The target is a DUF3800 domain-containing protein from Bifidobacteriaceae: MNASTAWGDESIRHKGMPLPSYLLCACIVEDPDQARNTLMRIKPRNAGKLHWRQMTTRDKSASMEAIASLDTLSFIIVAEQADGVNDERARRKCLERLLRLLEAQGITMLTLESRTPIQDKRDRQYVAYLHTNHTLHAIKLSHAIGADEPCLWLPDQILGAYGDTRSHESDFSGILERITLEDVFSC

The starting design is a 68-residue minibinder: LRKKIRVLKKFARHAKRGFRDNLKYLRNSKYATEDDIEFVEDTKRKFMKHYRKRLKELKEELREAEAQ

Predicted structure:
């Protein structure tokens, strides 16, 4: 059982949003191995992972139907970036908010997809600061390589479907309403 | 459908325990503010509203399936 771990990913989006926005998503699943197996089955054989922007409309639909069959819940934090707030600052605000939400409900680990070593270090340093100033008291942050952890494909797919729904490129609102909770705030 | 209802209840039960434990920690903390406690209470309220809505929807789906 790995209900104490959430997997996360980010997205930067303006189309379909009132303002440029930074998004941070975290997914929890009842059965991570079931989720991994499901996501591995729908991954194209010639791809290293599921990545929403590289998928056809047919693949996106099949992915969301498969994800809807999982026992999962996701949280999407949306930071509206008024007045030119940069992406790294918006990310830190999303990360604080998401980690507080996850900790509040008993999640003990958030695993994010790795970026650069410097960026990953900035994430870790910021979370350490949040523990030092007592914003957080238990939840930990880790990073993993997307190709190596299929559970990280979940938040990528959720964010992609969310974005496509907001821009009216597709309509995944029925699935998303069942498996996601949204929190929108101004940076 | 019955499996999805059971799993949803399990998610809700796990989260309820987490909210309870976190609130206990915060109320006994010398660093926690009233805003910290309010954040957790608000988060709990949002989660439980979502859970209740989803549970109601799944139970109605089950009744409709069994009626056919």
């Amino acid at each position: 059982m790995n209900a104490s771990t959430a997997w996360g990913d980010e997205s930067i989006r303006h189309k379909g949003m009132p303002l440029p926005s930074y998004l941070l998503c975290a997914c929890i699943v009842e059965d991570p191995d079931q989720a991994r197996n499901t996501l591995m089955r729908i991954k194209p054989r010639n791809a290293g992972k599921l990545h929403w922007r590289q998928m056809t409309t047919r693949d996106k639909s099949a992915s969301m139907e498969a994800i809807a069959s999982l026992d999962t819940l996701s949280f999407i934090i949306v930071a509206e970036q008024a007045d030119g707030v940069n992406d790294e600052r918006a990310r830190r605000k999303c990360l604080e908010r998401l980690l507080r939400l996850l900790e509040a409900q008993g999640i003990t680990m958030l695993t994010l997809e790795s970026r650069t070593p410097i960026q990953d270090k900035r994430d870790r340093q910021y979370v350490a600061y949040l523990h030092t100033n007592h914003t957080l008291h238990a939840i930990k942050l880790s990073h993993a390589i997307g190709a190596d952890e299929p559970c990280l494909w979940l938040p990528d797919q959720i964010l992609g479907a969310y974005g496509d729904t907001r821009s009216h490129e597709s309509d995944f609102s029925g699935i998303l309403e069942r498996i996601t909770l949204e929190d929108v705030f101004s940076c | 459908l019955r499996k999805k209802i059971r799993v949803l209840k399990k998610f809700a039960r796990h989260a309820k325990r987490g909210f309870r434990d976190n609130l206990k920690y915060l109320r006994n903390s010398k660093y926690a503010t009233e805003d910290d406690i309010e954040f957790v209470e608000d988060t709990k309220r949002k989660f439980m509203k979502h859970y209740r809505k989803r549970l109601k929807e799944l139970k109605e789906e089950l009744r409709e399936a069994e009626a056919q």

The binder lays two helices and their connecting loop across the target. Helix 1 runs from the target's acidic Glu30 and Asp71 to Ala104, Gln105 and His137. The loop meets target His134, and helix 2 passes over target Arg100 and Leu101 toward Leu181 and Arg178. Every structure and effect described here is a prediction, and none comes from a binding measurement.

Each mutant is compared with the parent, the best design up to that point. Replacements always refer to binder residues.

Arg54→Lys, in helix 2, is predicted to weaken binding greatly. The parent's arginine packs against target Arg178 and hydrogen-bonds to its backbone, despite their like charges. The mutant cannot be placed reliably on the target. Lysine keeps the charge, so the missing feature is probably the flat guanidinium group, which can both stack and donate hydrogen bonds.

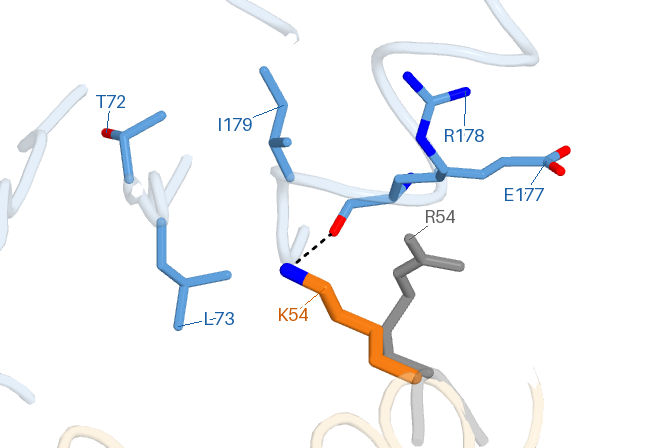
Arg54→Lys near target Arg178, with the old side chain in gray, the new one in orange and target residues in blue. In every panel, a dashed line is a polar contact in that particular model; some don't hold up in repeat predictions, and the text doesn't count them.

With Phe11→Met/Tyr31→His/Phe47→Trp/His50→Phe, predicted affinity rises. In helix 1, Met11 trades the old ring's contacts with target Val29, Glu30, Asp71 and Thr72 for Ile28 and Leu73. His31 stays against target His134. In helix 2, Trp47 packs against target Phe75, Leu101 and Leu181, where phenylalanine only grazed the surface, and Phe50 adds Leu73 to the existing Leu181 contact. Better coverage of this hydrophobic patch is a plausible cause, though no single replacement can be credited. This mutant becomes the parent.

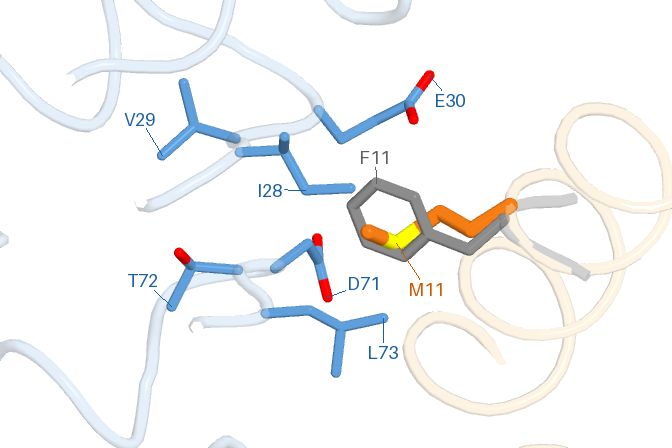
Phe11→Met beside target residues Ile28 to Glu30 and Asp71 to Leu73.

Lys10→Ser/Gly18→Lys/Lys46→Asn/Phe50→Met makes the modelled interaction much weaker. It removes the lysine that forms a salt bridge with target Glu30, the lysine that hydrogen-bonds to the Glu182 backbone, and the ring on Leu73 and Leu181. It also puts a long side chain where Gly18 skims target Ala104 to Gly106. No dependable pose emerges, and any of these changes could be responsible.

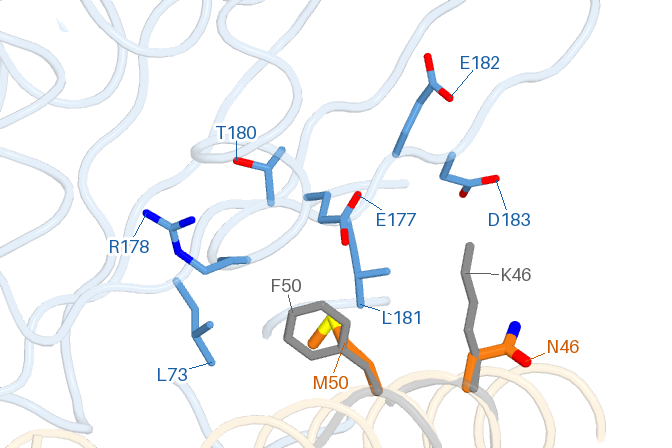
Phe50→Met and Lys46→Asn, overlaid on the parent's pose near target Leu73, Leu181 and Glu182.

Predicted affinity falls with His31→Leu, in the loop. Leucine still packs against target His134, and binder Thr43 gains contact with Leu101, so lost contacts do not explain the result. A flat ring may suit the neighboring histidine better than a branched aliphatic group does.

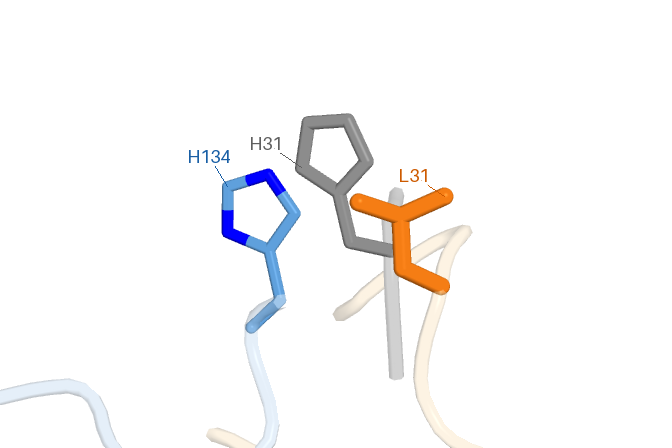
His31→Leu next to target His134.

For Val7→Leu/Phe19→Trp/Phe39→Leu/Val40→Lys, the modelled interaction gets far weaker. In the parent, Val7 rests on target Glu30 and Asp71, while Phe19, Phe39 and Val40 cover the target helix bearing Arg100, Leu101 and Ala104. The mutant's placement is uncertain. Larger side chains may crowd this surface, and Lys40 would bring a positive charge toward target Arg100.

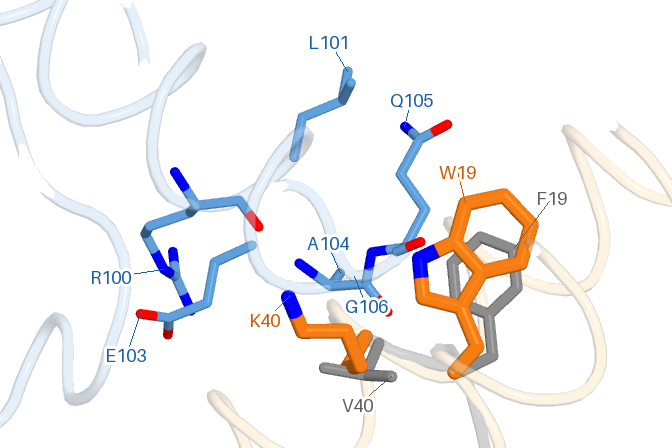
Phe19→Trp and Val40→Lys, overlaid on the parent's pose along target Arg100 to Gly106.

Gly18→Pro/Phe19→Gln/Thr43→Asn/Lys46→Ile is predicted to weaken binding sharply. The parent's Phe19 packs against target Ala104 and Gln105 and makes a backbone hydrogen bond with Ala104. A proline just before it could distort that geometry, while glutamine gives up the ring and Ile46 has no side-chain donor for target Glu182. With no trustworthy pose, these explanations remain conjecture.

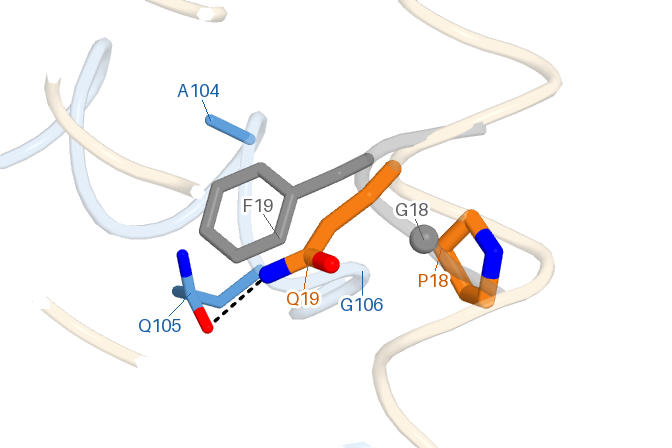
Gly18→Pro and Phe19→Gln beside target Ala104, Gln105 and Gly106.

Lys3→Pro/Phe19→Met/Lys46→Pro/Phe50→Thr brings a large fall in predicted affinity. Lys3 has no steady partner, but the other three residues all contact the target in the parent. Two aromatic rings disappear and each helix receives a proline, which lacks the amide hydrogen used in helical bonding. Both packing and fold may suffer, and the complex has no well-defined arrangement.

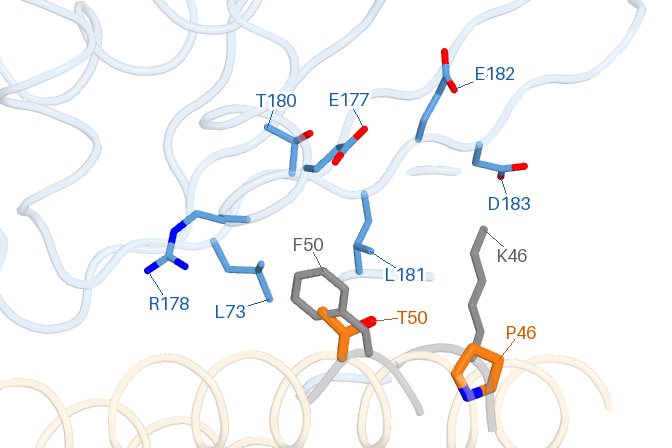
Phe50→Thr and Lys46→Pro near target Leu73, Leu181 and Glu182.

The modelled interaction is much weaker with Lys4→Arg/Lys10→Leu/Tyr25→Glu/Thr43→Ser. Arg4 keeps the salt bridge to target Asp71, but loses a hydrogen bond to the Leu70 backbone and approaches the positive Arg178. Leu10 gives up the salt bridge to Glu30. Glu25 hydrogen-bonds to target His137 as binder Asn22 stops doing so, and Ser43 only brushes Leu101. Poorer charge pairing at the start of helix 1 is one likely contributor.

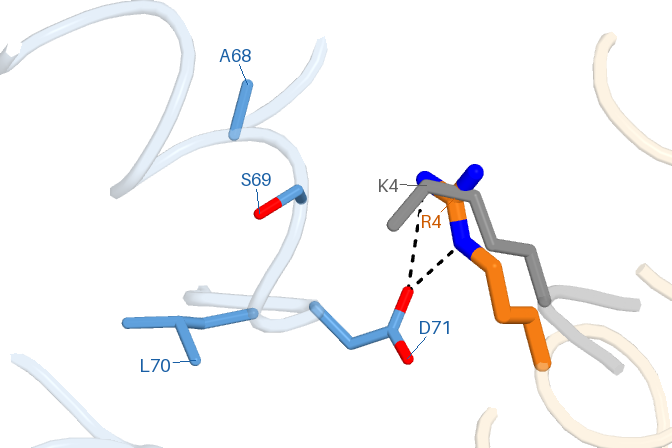
Lys4→Arg beside target Ala68 to Asp71.

Thr43→Ala, in helix 2, is predicted to strengthen binding. Threonine lightly touches target Leu101 and Ala104, and alanine just reaches Leu101. Elsewhere, binder Met11 shifts from target Ile28 to Glu30. These contacts say little about the gain, which may come from alanine's greater helix propensity or an easier fit. The replacement is carried forward.

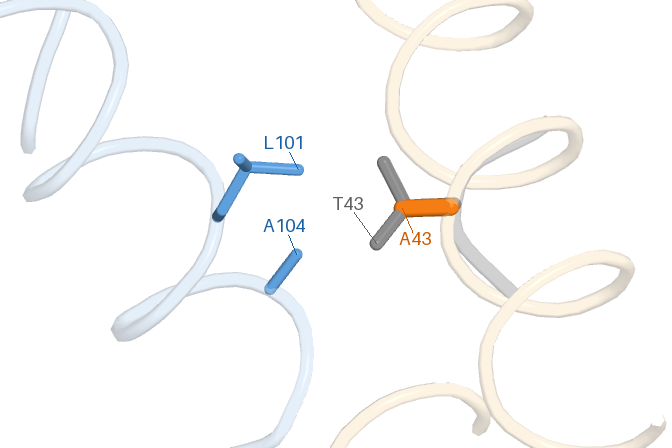
Thr43→Ala facing target Leu101 and Ala104.

Predicted affinity falls steeply with Asn22→Leu, in helix 1. Asparagine hydrogen-bonds to the target's Glu103 backbone and His137, and packs against Ala104. Leucine can make neither bond and hardly reaches the surface. The binder shifts, and its Lys10 loses the salt bridge to Glu30, suggesting that a small polar residue at position 22 helps position the whole helix.

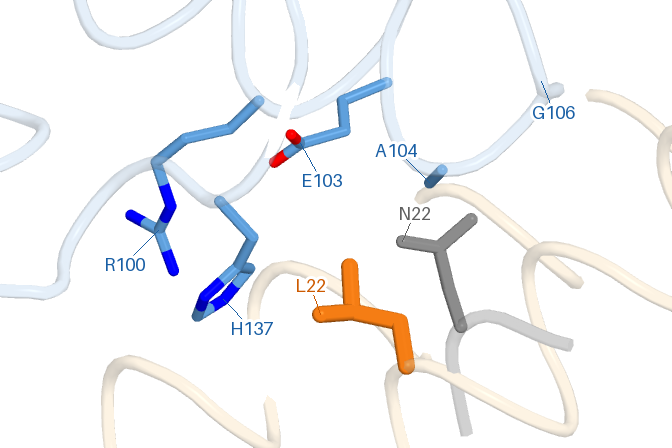
Asn22→Leu near target Glu103, Ala104 and His137.

The modelled interaction gets stronger with Tyr25→Arg/Trp47→Phe. Arg25 takes over the packing against target His137, and the restored Phe47 lies on Leu73 instead of Phe75 and Leu181. Binder Asn22 loses its bond to His137, and binder Tyr51 its contact with Leu73, so the contacts offer no clear explanation. Both replacements enter the parent, and tryptophan at position 47 proves dispensable in this combination.

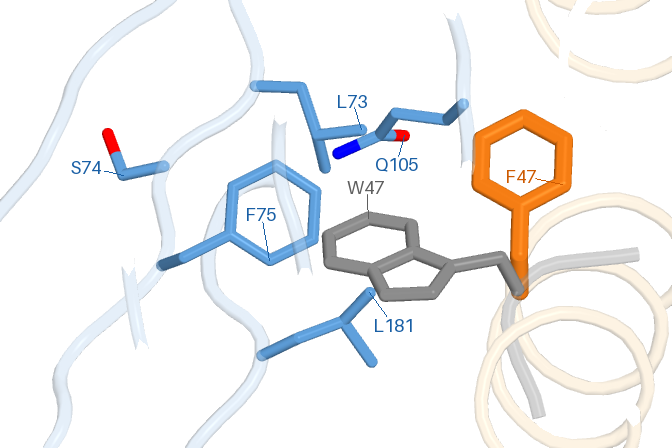
Trp47→Phe among target Leu73, Phe75 and Leu181.

Ala15→Thr/His31→Gln is predicted to weaken binding. Position 15, in helix 1, only grazes target Gln105 before and after, and Gln31 remains on His134. Binder Phe47 moves from Leu73 to Phe75 and Gln105. The result fits a preference for a ring at position 31, although threonine's lower helix propensity could also account for it.

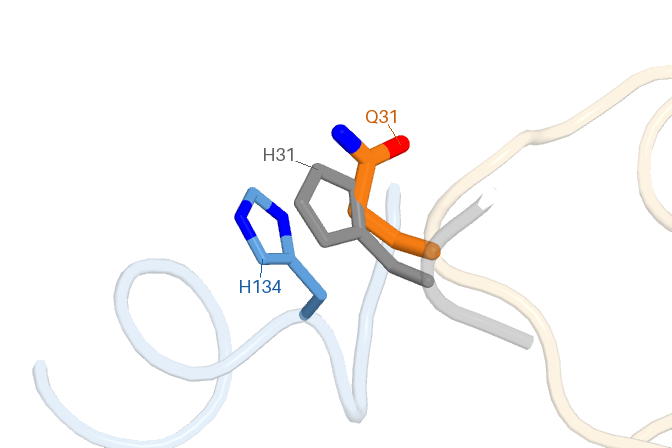
His31→Gln next to target His134.

With Phe19→Tyr/Phe39→Asp/Val40→His/Phe50→Met, predicted affinity falls a long way. Tyr19 loses the backbone bond to target Ala104, and Asp39 gives up the ring's packing on Arg97, Arg100 and Leu101. Met50 keeps Leu181 but leaves Leu73, Arg178 and Ile179. Although His40 gains a hydrogen bond to Arg100, the binder moves and its Lys4 loses the salt bridge to Asp71. The new polar contacts apparently cannot make up for these losses.

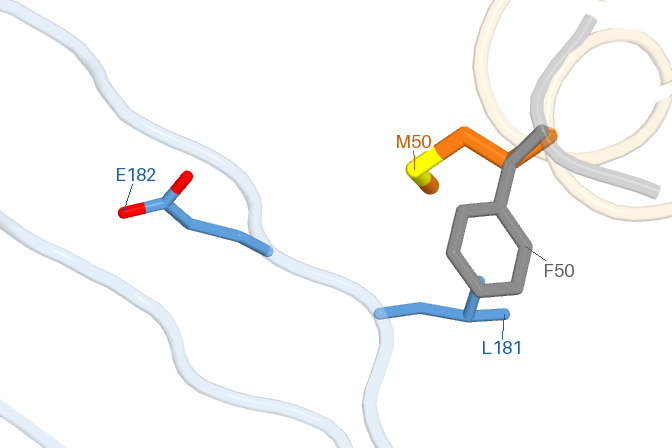
Phe50→Met near target Leu181 and Glu182, with the parent overlaid on the mutant's pose.

Arg25→Glu/Phe39→Tyr leaves the modelled interaction far weaker. Glu25 still packs against target His137, but puts a negative charge in the neighborhood of Glu103. Tyr39 exchanges packing on Arg97 for a hydrogen bond to its backbone, and binder Lys4 loses its salt bridge to Asp71. Either charge repulsion or the need to accommodate a hydroxyl could be at fault.

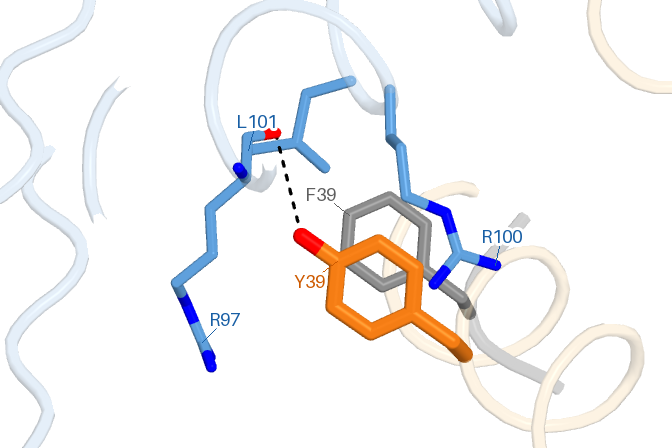
Phe39→Tyr against target Arg97, Arg100 and Leu101.

Asn22→Thr/Glu57→Tyr leaves predicted affinity essentially unchanged. Thr22 hydrogen-bonds to the target backbone at Ala104 instead of Glu103, and binder Arg25 gains a salt bridge to Glu103. In helix 2, Tyr57 packs against target Arg178, which glutamate did not, while binder Arg54 loses that packing. The contacts seem to be traded evenly, and the parent is retained.

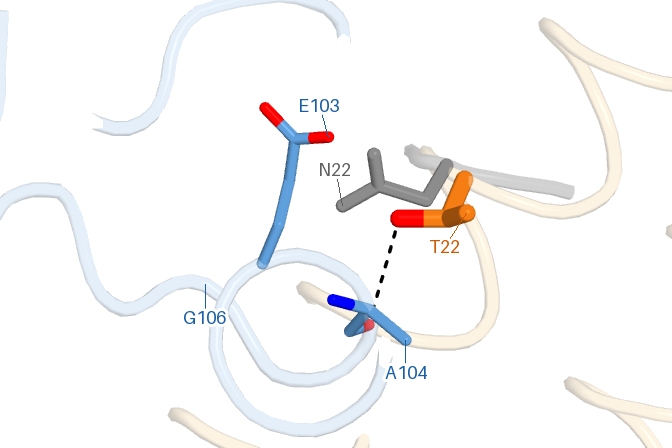
Asn22→Thr beside target Glu103, Ala104 and Gly106.

Arg25→Leu is predicted to weaken binding severely. Arginine packs against target His137, whereas leucine makes no lasting contact with the target. This position probably needs reach, as tyrosine and arginine provide, and a positive charge may help near Glu103.

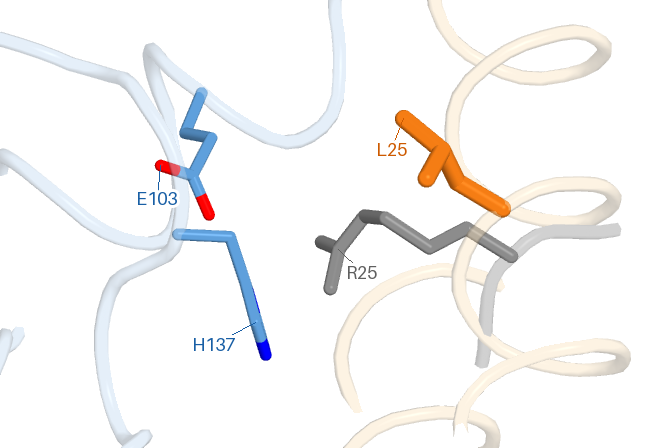
Arg25→Leu near target Glu103 and His137.

Met11→Phe/Ala43→Leu causes a large fall in predicted affinity. Phe11 extends methionine's contacts with target Asp71 and Thr72 to several neighboring residues. Leu43 packs against target Leu101, but binder Phe39 loses its contact there. The leucine may be displacing the ring, though the two replacements cannot be separated. More contacts need not mean a better fit.

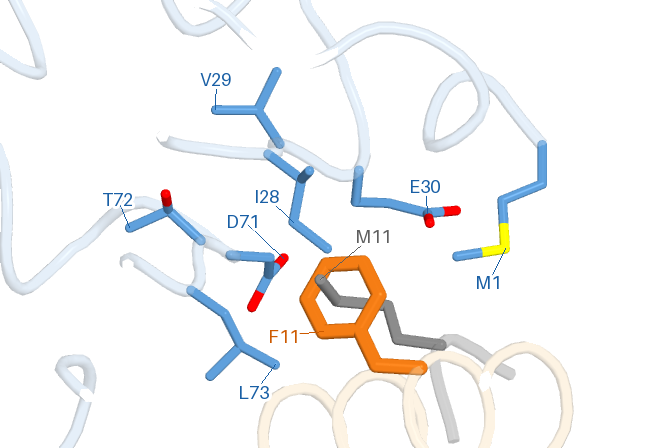
Met11→Phe among target Met1, Ile28 to Glu30 and Asp71 to Leu73.

The best design overall carries Phe11→Met/Tyr25→Arg/Tyr31→His/Thr43→Ala/His50→Phe relative to the start. It is predicted to bind far more strongly than the starting design, and its interface is modelled with confidence.

Its sequence is: LRKKIRVLKKMARHAKRGFRDNLKRLRNSKHATEDDIEFVEDAKRKFMKFYRKRLKELKEELREAEAQ

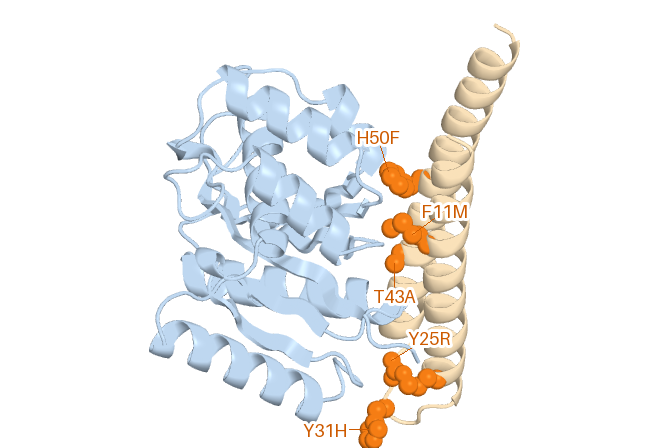
The final complex, with the target in pale blue, the binder in pale orange and side chains that differ from the start as orange spheres.

The predictions favor a binder with hydrophobic packing supported by well-placed polar contacts. Phe19, Phe39 and Val40 cover the target helix from Arg97 to Gln105, while Phe47 and Phe50 cover the patch around Leu73 and Leu181. Lys4, Lys10 and Asp36 pair with target Asp71, Glu30 and Arg100, respectively, and Val7 and Met11 pack beside Asp71. These preferences rest on the modelled contacts and, except for Asp36, on mutants with several replacements.

Single replacements give firmer evidence. The predictions favor arginine at binder position 54 against target Arg178, a small hydrogen-bonding residue at 22 near the Glu103 and Ala104 backbone, a long side chain such as arginine at 25 against His137, histidine at 31 against His134, and alanine at 43 beside Leu101. They argue against lysine at 54 and leucine at 22, 25 or 31, and more tentatively against helical prolines, glutamate at 25, bulk at 43 and replacing the phenylalanines at 19, 39 and 50.